# Reshaping a minibinder against bacterial glutathione peroxidase

The target is a bacterial glutathione peroxidase.

Target sequence: MTLYDIPLQTLTGEPTTLGELSGKAVLIVNVASKCGLTNQYLGLEAIHERYAERGFAVVGFPCNQFGGQEPGSAEEIQTFCSTSYGVTFPMMAKVEVNGPGRHPLYTELVTTADAAGEAGDIQWNFEKFLLDPAGKAVARFRPTTTPEDAAVIAAIEAALPA

Starting binder sequence: GNGLNEDGLTPPEARKQLDKQVDYAKVVLKLLKDQYRDARRRRDRARRNGRNVRRAERLYREAKQNYKDIKIVLRELKRQQ

Modelled complex:
């Protein structure tokens, strides 16, 4: 099974897969509306817009597992993201990212090591995984690493399709 | 058959997961505390020189709220331990 074949639902409940983004580098981020890191939405939107025409997308996965900081319905999440932060990148349905109820995508993603060689469970809101244009996870960034961090930008530049 | 939580974890597994959340919440707390202190210093400087006061005040209030919120989250997580 590739990451492209794993069933997803959009925030509005429509079935989809990452295969819709095949050929693009993709940054996957678990997100929350009531987190002190939520201003990262601004940086995520900025890199999404900056790299869109060069074959890049951000995909957000709402998750309530860290401090209960995403309690809202899909409608509340969509309203918050669009009105408070101007988010235009794809948002998926709320998922679990750790534990036995973990979405199958995250079962695969957590095998990816960060720059320190550490794989394993998601640590907090706004953990990031970069996929190359073939859908292979090639980098992992821990929650406090911002979307516009030099390491994130360098990894995106390296992963962009030719 | 006894004692899986809402996430399907045994009590030892649930405690391990909670302990990890507490640990990383402390990392976030330190970050947001530093951001709050920095924003306060910038607000105080702006007030003294009369430059960019409105923006500095806004950023200070945001940083203060973020720091307050993570303290509440951490306290609640520790209560669950």
């Amino acid at each position: 099974m590739t990451l492209y074949d794993i069933p997803l639902q959009t925030l509005t409940g429509e079935p989809t897969t990452l295969g819709e983004l095949s050929g693009k580098a993709v940054l996957i981020v678990n997100v929350a509306s009531k987190c002190g890191l939520t201003n990262q939405y601004l940086g995520l939107e900025a890199i999404h817009e900056r790299y869109a025409e060069r074959g890049f997308a951000v995909v957000g996965f709402p998750c309530n597992q860290f401090g209960g900081q995403e309690p809202g319905s899909a409608e509340e999440i969509q309203t918050f993201c669009s009105t408070s932060y101007g988010v235009t990148f794809p948002m998926m349905a709320k998922v679990e990212v750790n534990g036995p109820g973990r979405h199958p995508l995250y079962t695969e993603l957590v095998t990816t090591a960060d720059a320190a060689g550490e794989a394993g469970d998601i640590q907090w809101n706004f953990e990031k995984f970069l996929l190359d244009p073939a859908g292979k996870a090639v980098a992992r960034f821990r929650p406090t690493t911002t979307p516009e961090d030099a390491a994130v930008i360098a990894a995106i530049e390296a992963a962009l399709p030719a | 058959g006894n004692g899986l939580n809402e996430d399907g974890l045994t009590p030892p597994e649930a405690r391990k997961q909670l302990d990890k959340q507490v640990d990383y919440a402390k990392v976030v707390l330190k970050l947001l505390k530093d951001q709050y202190r920095d924003a306060r210093r910038r607000r105080d400087r702006a007030r003294r020189n009369g430059r960019n006061v409105r923006r500095a005040e806004r950023l200070y209030r945001e940083a203060k709220q973020n720091y307050k919120d993570i303290k509440i989250v951490l306290r609640e997580l520790k209560r669950q331990q």

All structures and effects described here are computed by a structural model, so they are plausible predictions that no measurement has verified.

## The binder's loop and the contacts around target W124

What do the binder substitutions D7S, L9M and Q21H do? In the starting design, our first reference, loop residue D7 lies near the like-charged target E96, and L9 rests on target P100. Q21, in helix 1, hydrogen-bonds to the backbone of target Q65 and meets target F66 and W124.

Result: Predicted affinity is about the same, and the reference stays. S7 removes the charge pairing, M9 keeps target P100, and H21 keeps both aromatic contacts without the hydrogen bond. Small gains and losses may cancel.

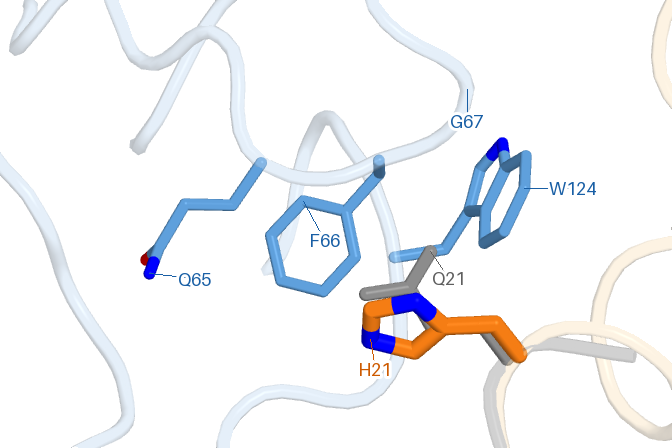
Q21H, with the old side chain in gray, the new one in orange, and target Q65, F66, G67 and W124 in blue. Each close-up shows one of several predicted models, with close polar atoms joined by dashes; the text counts only contacts that most of the models share.

How do Q21L, V28A and V73I fare? All three original residues touch target W124, and V73, in helix 2, also touches target Q69.

Result: Predicted affinity falls sharply, and the binder cannot be placed reliably. Reshaping three contacts around one tryptophan may spoil the fit.

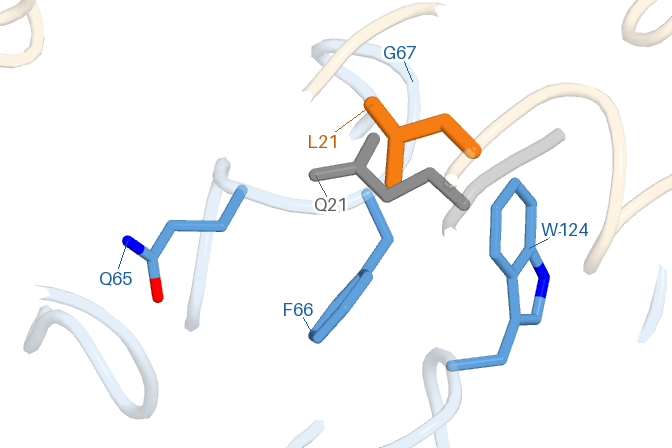
Q21L beside target Q65, F66 and W124.

What about K20H, Q21K and V53I? K20 grazes target D121, Q21 bonds to target Q65, and V53 makes no lasting contact.

Result: The design is predicted to weaken binding greatly, and its position is uncertain. A charged lysine may be poorly suited to the space beside the target's aromatic rings.

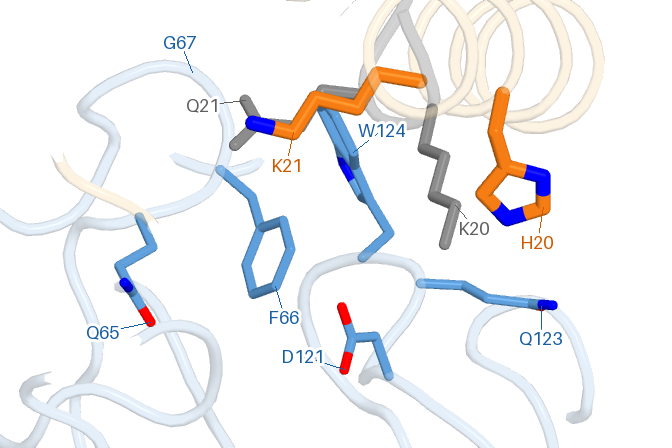
Q21K and K20H near target Q65, F66, D121 and W124.

What if Q21K comes with V73T, replacing two residues that lie against target W124?

Result: Predicted affinity is much lower, with no dependable pose. Suspicion falls on lysine again, though threonine also brings a hydroxyl to a hydrophobic contact.

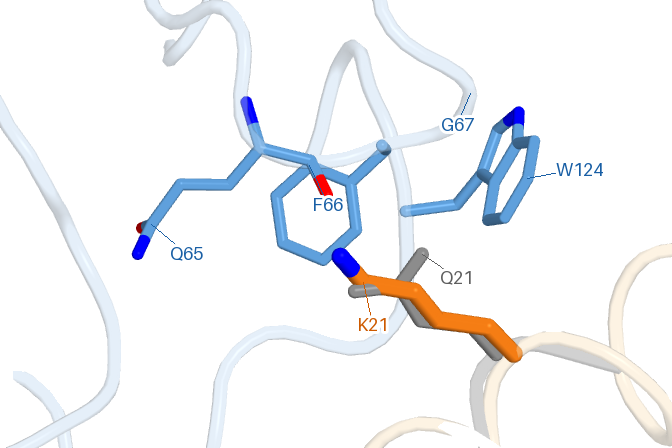
Q21K, laid onto the reference pose, beside target Q65, F66 and W124.

What follows from D7Y, Q21N and L31F? D7 sits near target E96, Q21 touches target Q65, F66 and W124, and L31, in helix 1, meets target T144.

Result: Predicted affinity rises greatly, and this design becomes the reference. Y7 hydrogen-bonds to the backbone of target N64 and lies against target Q65 and E96, while N21 keeps target W124. F31 retains target T144 and reaches target L37, as binder V28 and L32 now do. Relieved repulsion and a wider hydrophobic patch probably help, but no single substitution can take the credit.

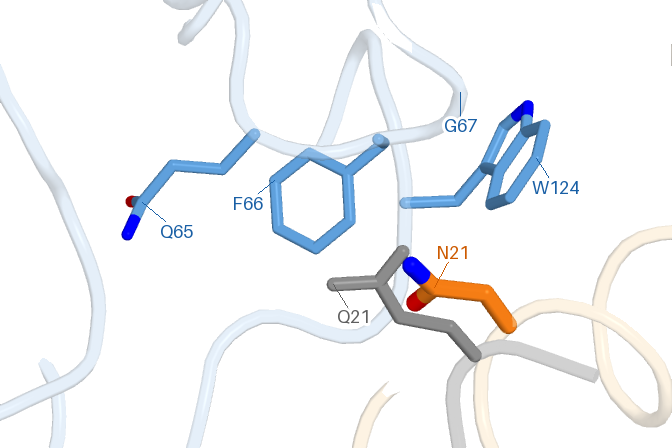
Q21N beside target Q65, F66 and W124.

How does this reference respond to L32S and V73R? L32 covers target G36 and L37, while V73 meets target Q69 and W124.

Result: The pair is predicted to be very harmful to binding, leaving no reliable pose. Serine may be too small and polar for one hydrophobic contact, or arginine too long and charged for the other.

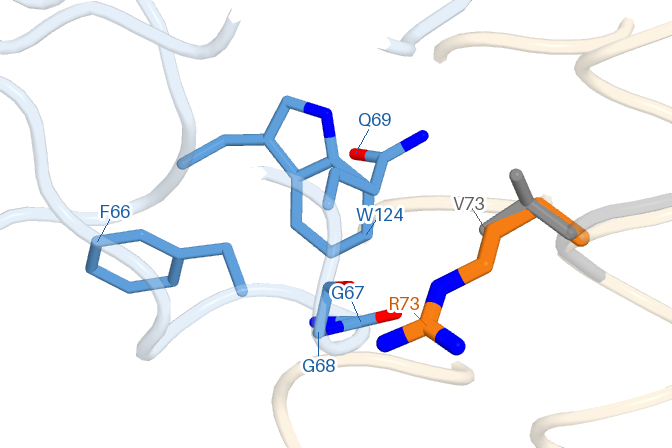
V73R, laid onto the reference pose, near target G67, Q69 and W124.

What happens with L9F and N21S, where L9 touches target P100 and N21 touches target W124?

Result: These are predicted to be harmless to binding, but bring no clear gain and are not kept. F9 adds target G99, while S21 only brushes target W124, perhaps an even trade.

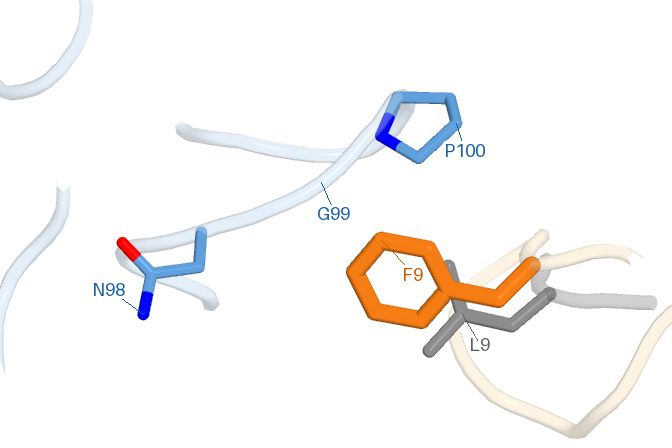
L9F beside target N98, G99 and P100.

## The faces of the two binder helices

What is the effect of A25L, F31Y and N66E? A25 sits against target W124, and F31 against target L37 and T144. N66, in helix 2, touches target G36 and hydrogen-bonds to target N39.

Result: Predicted affinity falls steeply, and no trustworthy pose emerges. Leucine may crowd the tryptophan, although the added hydroxyl or charge could also be responsible.

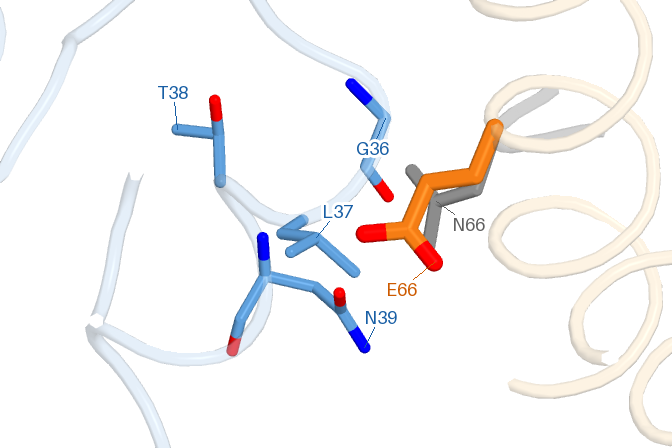
N66E, laid onto the reference pose, near target G36, L37 and N39.

Where do N21F, Y24S and V73I lead? All three original residues contact target W124. Y24 also covers target Q123 and P143, and V73 meets target Q69.

Result: Predicted affinity is lower. F21 meets target F66, I73 adds target G67, and S24 bonds to the backbone of target Q123 but gives up P143. Binder Y7 loses target N64 and E96, and binder V28 loses target L37. These losses seem to outweigh the new contacts.

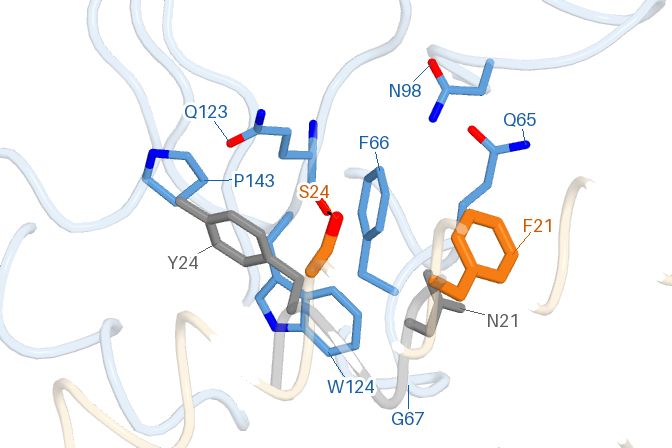
Y24S and N21F near target F66, Q123, W124 and P143.

What comes of G8I, Y24Q and V73A? G8 skims target P100, while Y24 and V73 both lean on target W124.

Result: Together they are predicted to weaken binding severely, with no clear placement. Losing a ring and shortening valine may leave the tryptophan poorly covered, and the loop may need glycine's flexibility.

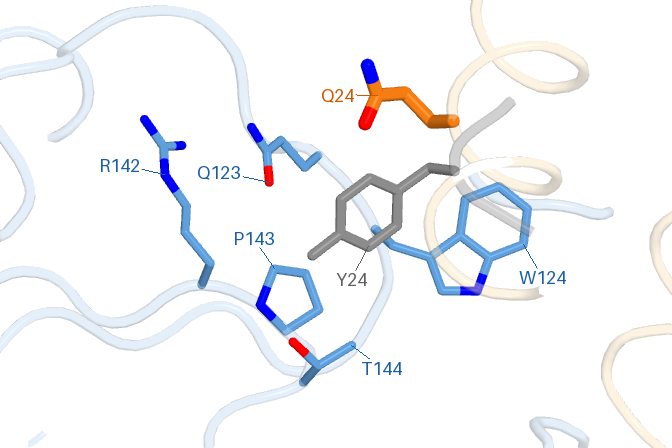
Y24Q beside target Q123, W124 and P143.

How do E6W and Y24W compare with the reference? E6 lightly touches target E96, and Y24 lies across target Q123, W124 and P143.

Result: Predicted affinity is far lower. W24 adds a hydrogen bond to target Q123 and a contact with target R142, while W6 finds no steady partner. The binder shifts, and its Y7 loses target N64, Q65 and E96, which probably costs more than the larger ring gains.

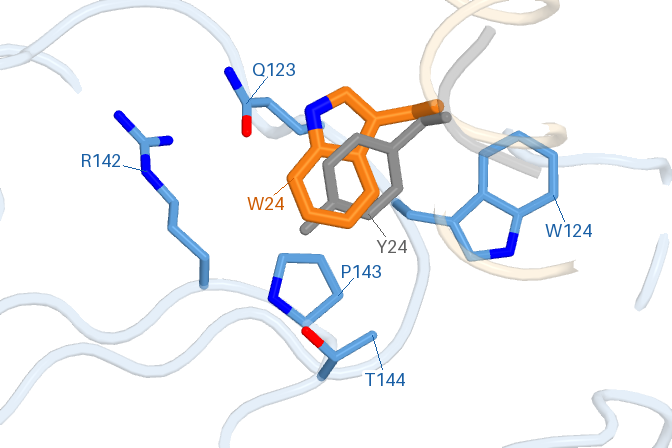
Y24W beside target Q123, W124, R142 and P143.

What do Y36K and N66S change? Binder Y36 has no steady target contact, while N66 meets target G36 and bonds to target N39.

Result: The pair is predicted to strengthen binding and is carried into the new reference. K36 has no lasting contact either, and S66 only grazes target G36 and N39. The contacts do not explain the gain.

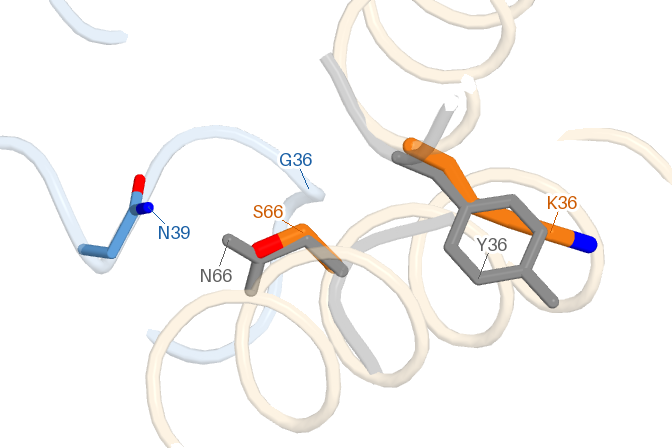
N66S and Y36K, with target G36 and N39.

What about Y24F with D69F? Y24 rests on target Q123, W124 and P143, and binder D69 brushes target K34 and G36.

Result: Predicted affinity falls a long way, and the pose is uncertain. The tyrosine hydroxyl may matter, or a ring at binder position 69 may not fit; this design cannot separate the two.

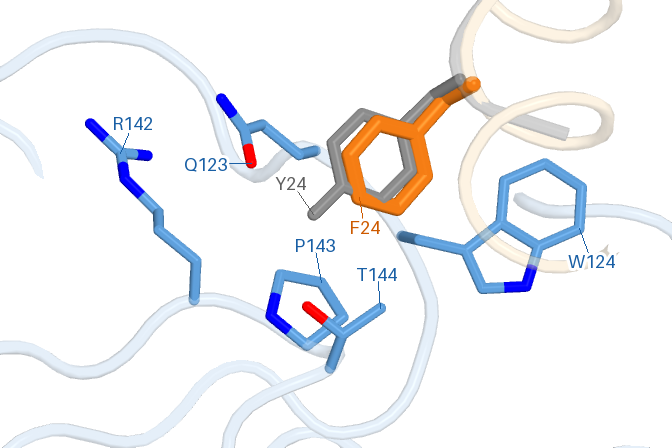
Y24F beside target Q123, W124 and P143.

## The contacts near target N64, Q65 and W124

How do E6Y and A25I fare? E6 now skims target N64 and E96, and A25 lies against target W124.

Result: The design is predicted to be very harmful to binding, with no reliable placement. As with A25L, extra bulk may crowd the tryptophan, though neither substitution is tested alone.

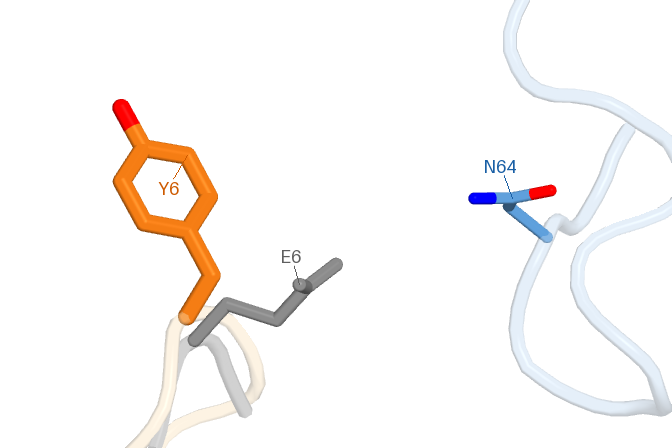
E6Y, laid onto the reference pose, near target N64.

What happens with Y7Q and N21Y? Y7 bonds to target N64 and touches target Q65 and E96. In this reference, N21 hydrogen-bonds to the backbone of target Q65 and meets target W124.

Result: Predicted affinity is much lower. Q7 bonds to target Q65, while Y21 meets target F66 and bonds to target N98. Both earlier backbone bonds are gone, and binder L32 loses target L37, suggesting that the new bonds do not make up for the old fit.

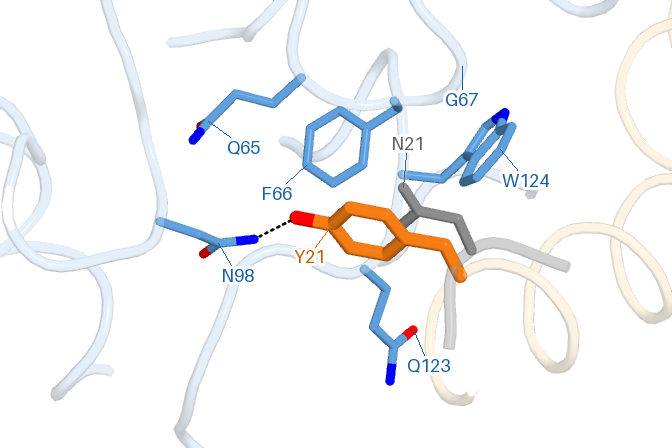
N21Y near target Q65, F66, N98 and W124.

## The whole interface

The best design overall carries D7Y, Q21N, L31F, Y36K and N66S. Its predicted affinity is far higher than that of the starting design, and its interface is modelled with confidence.

Final binder sequence: GNGLNEYGLTPPEARKQLDKNVDYAKVVLKFLKDQKRDARRRRDRARRNGRNVRRAERLYREAKQSYKDIKIVLRELKRQQ

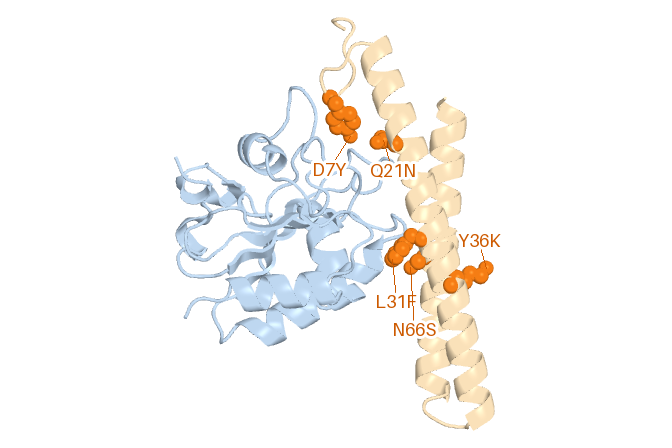
The final complex, with the target in pale blue, the binder in pale orange, and side chains that differ from the start as orange spheres.

The predictions favor a binder that surrounds target W124 with N21, Y24, a small A25, and hydrophobic V28, V73 and L77. Beside this cluster, they favor nonpolar binder residues V28, F31 and L32 against target L37. In the binder's loop, Y7 combines ring contacts with a hydrogen bond to the target backbone, and position 9 appears to accept several hydrophobic side chains against target P100. Binder K36 and S66 are favored as a pair, for unclear reasons.

Because every design changes several residues, the warnings for individual binder positions are inferences. The predictions disfavor lysine, leucine or large aromatic rings at 21, replacing tyrosine at 24, adding bulk at 25, and polar side chains at 32 or 73. They also disfavor gaining a local contact at the cost of the loop's hold on target N64, Q65 and E96.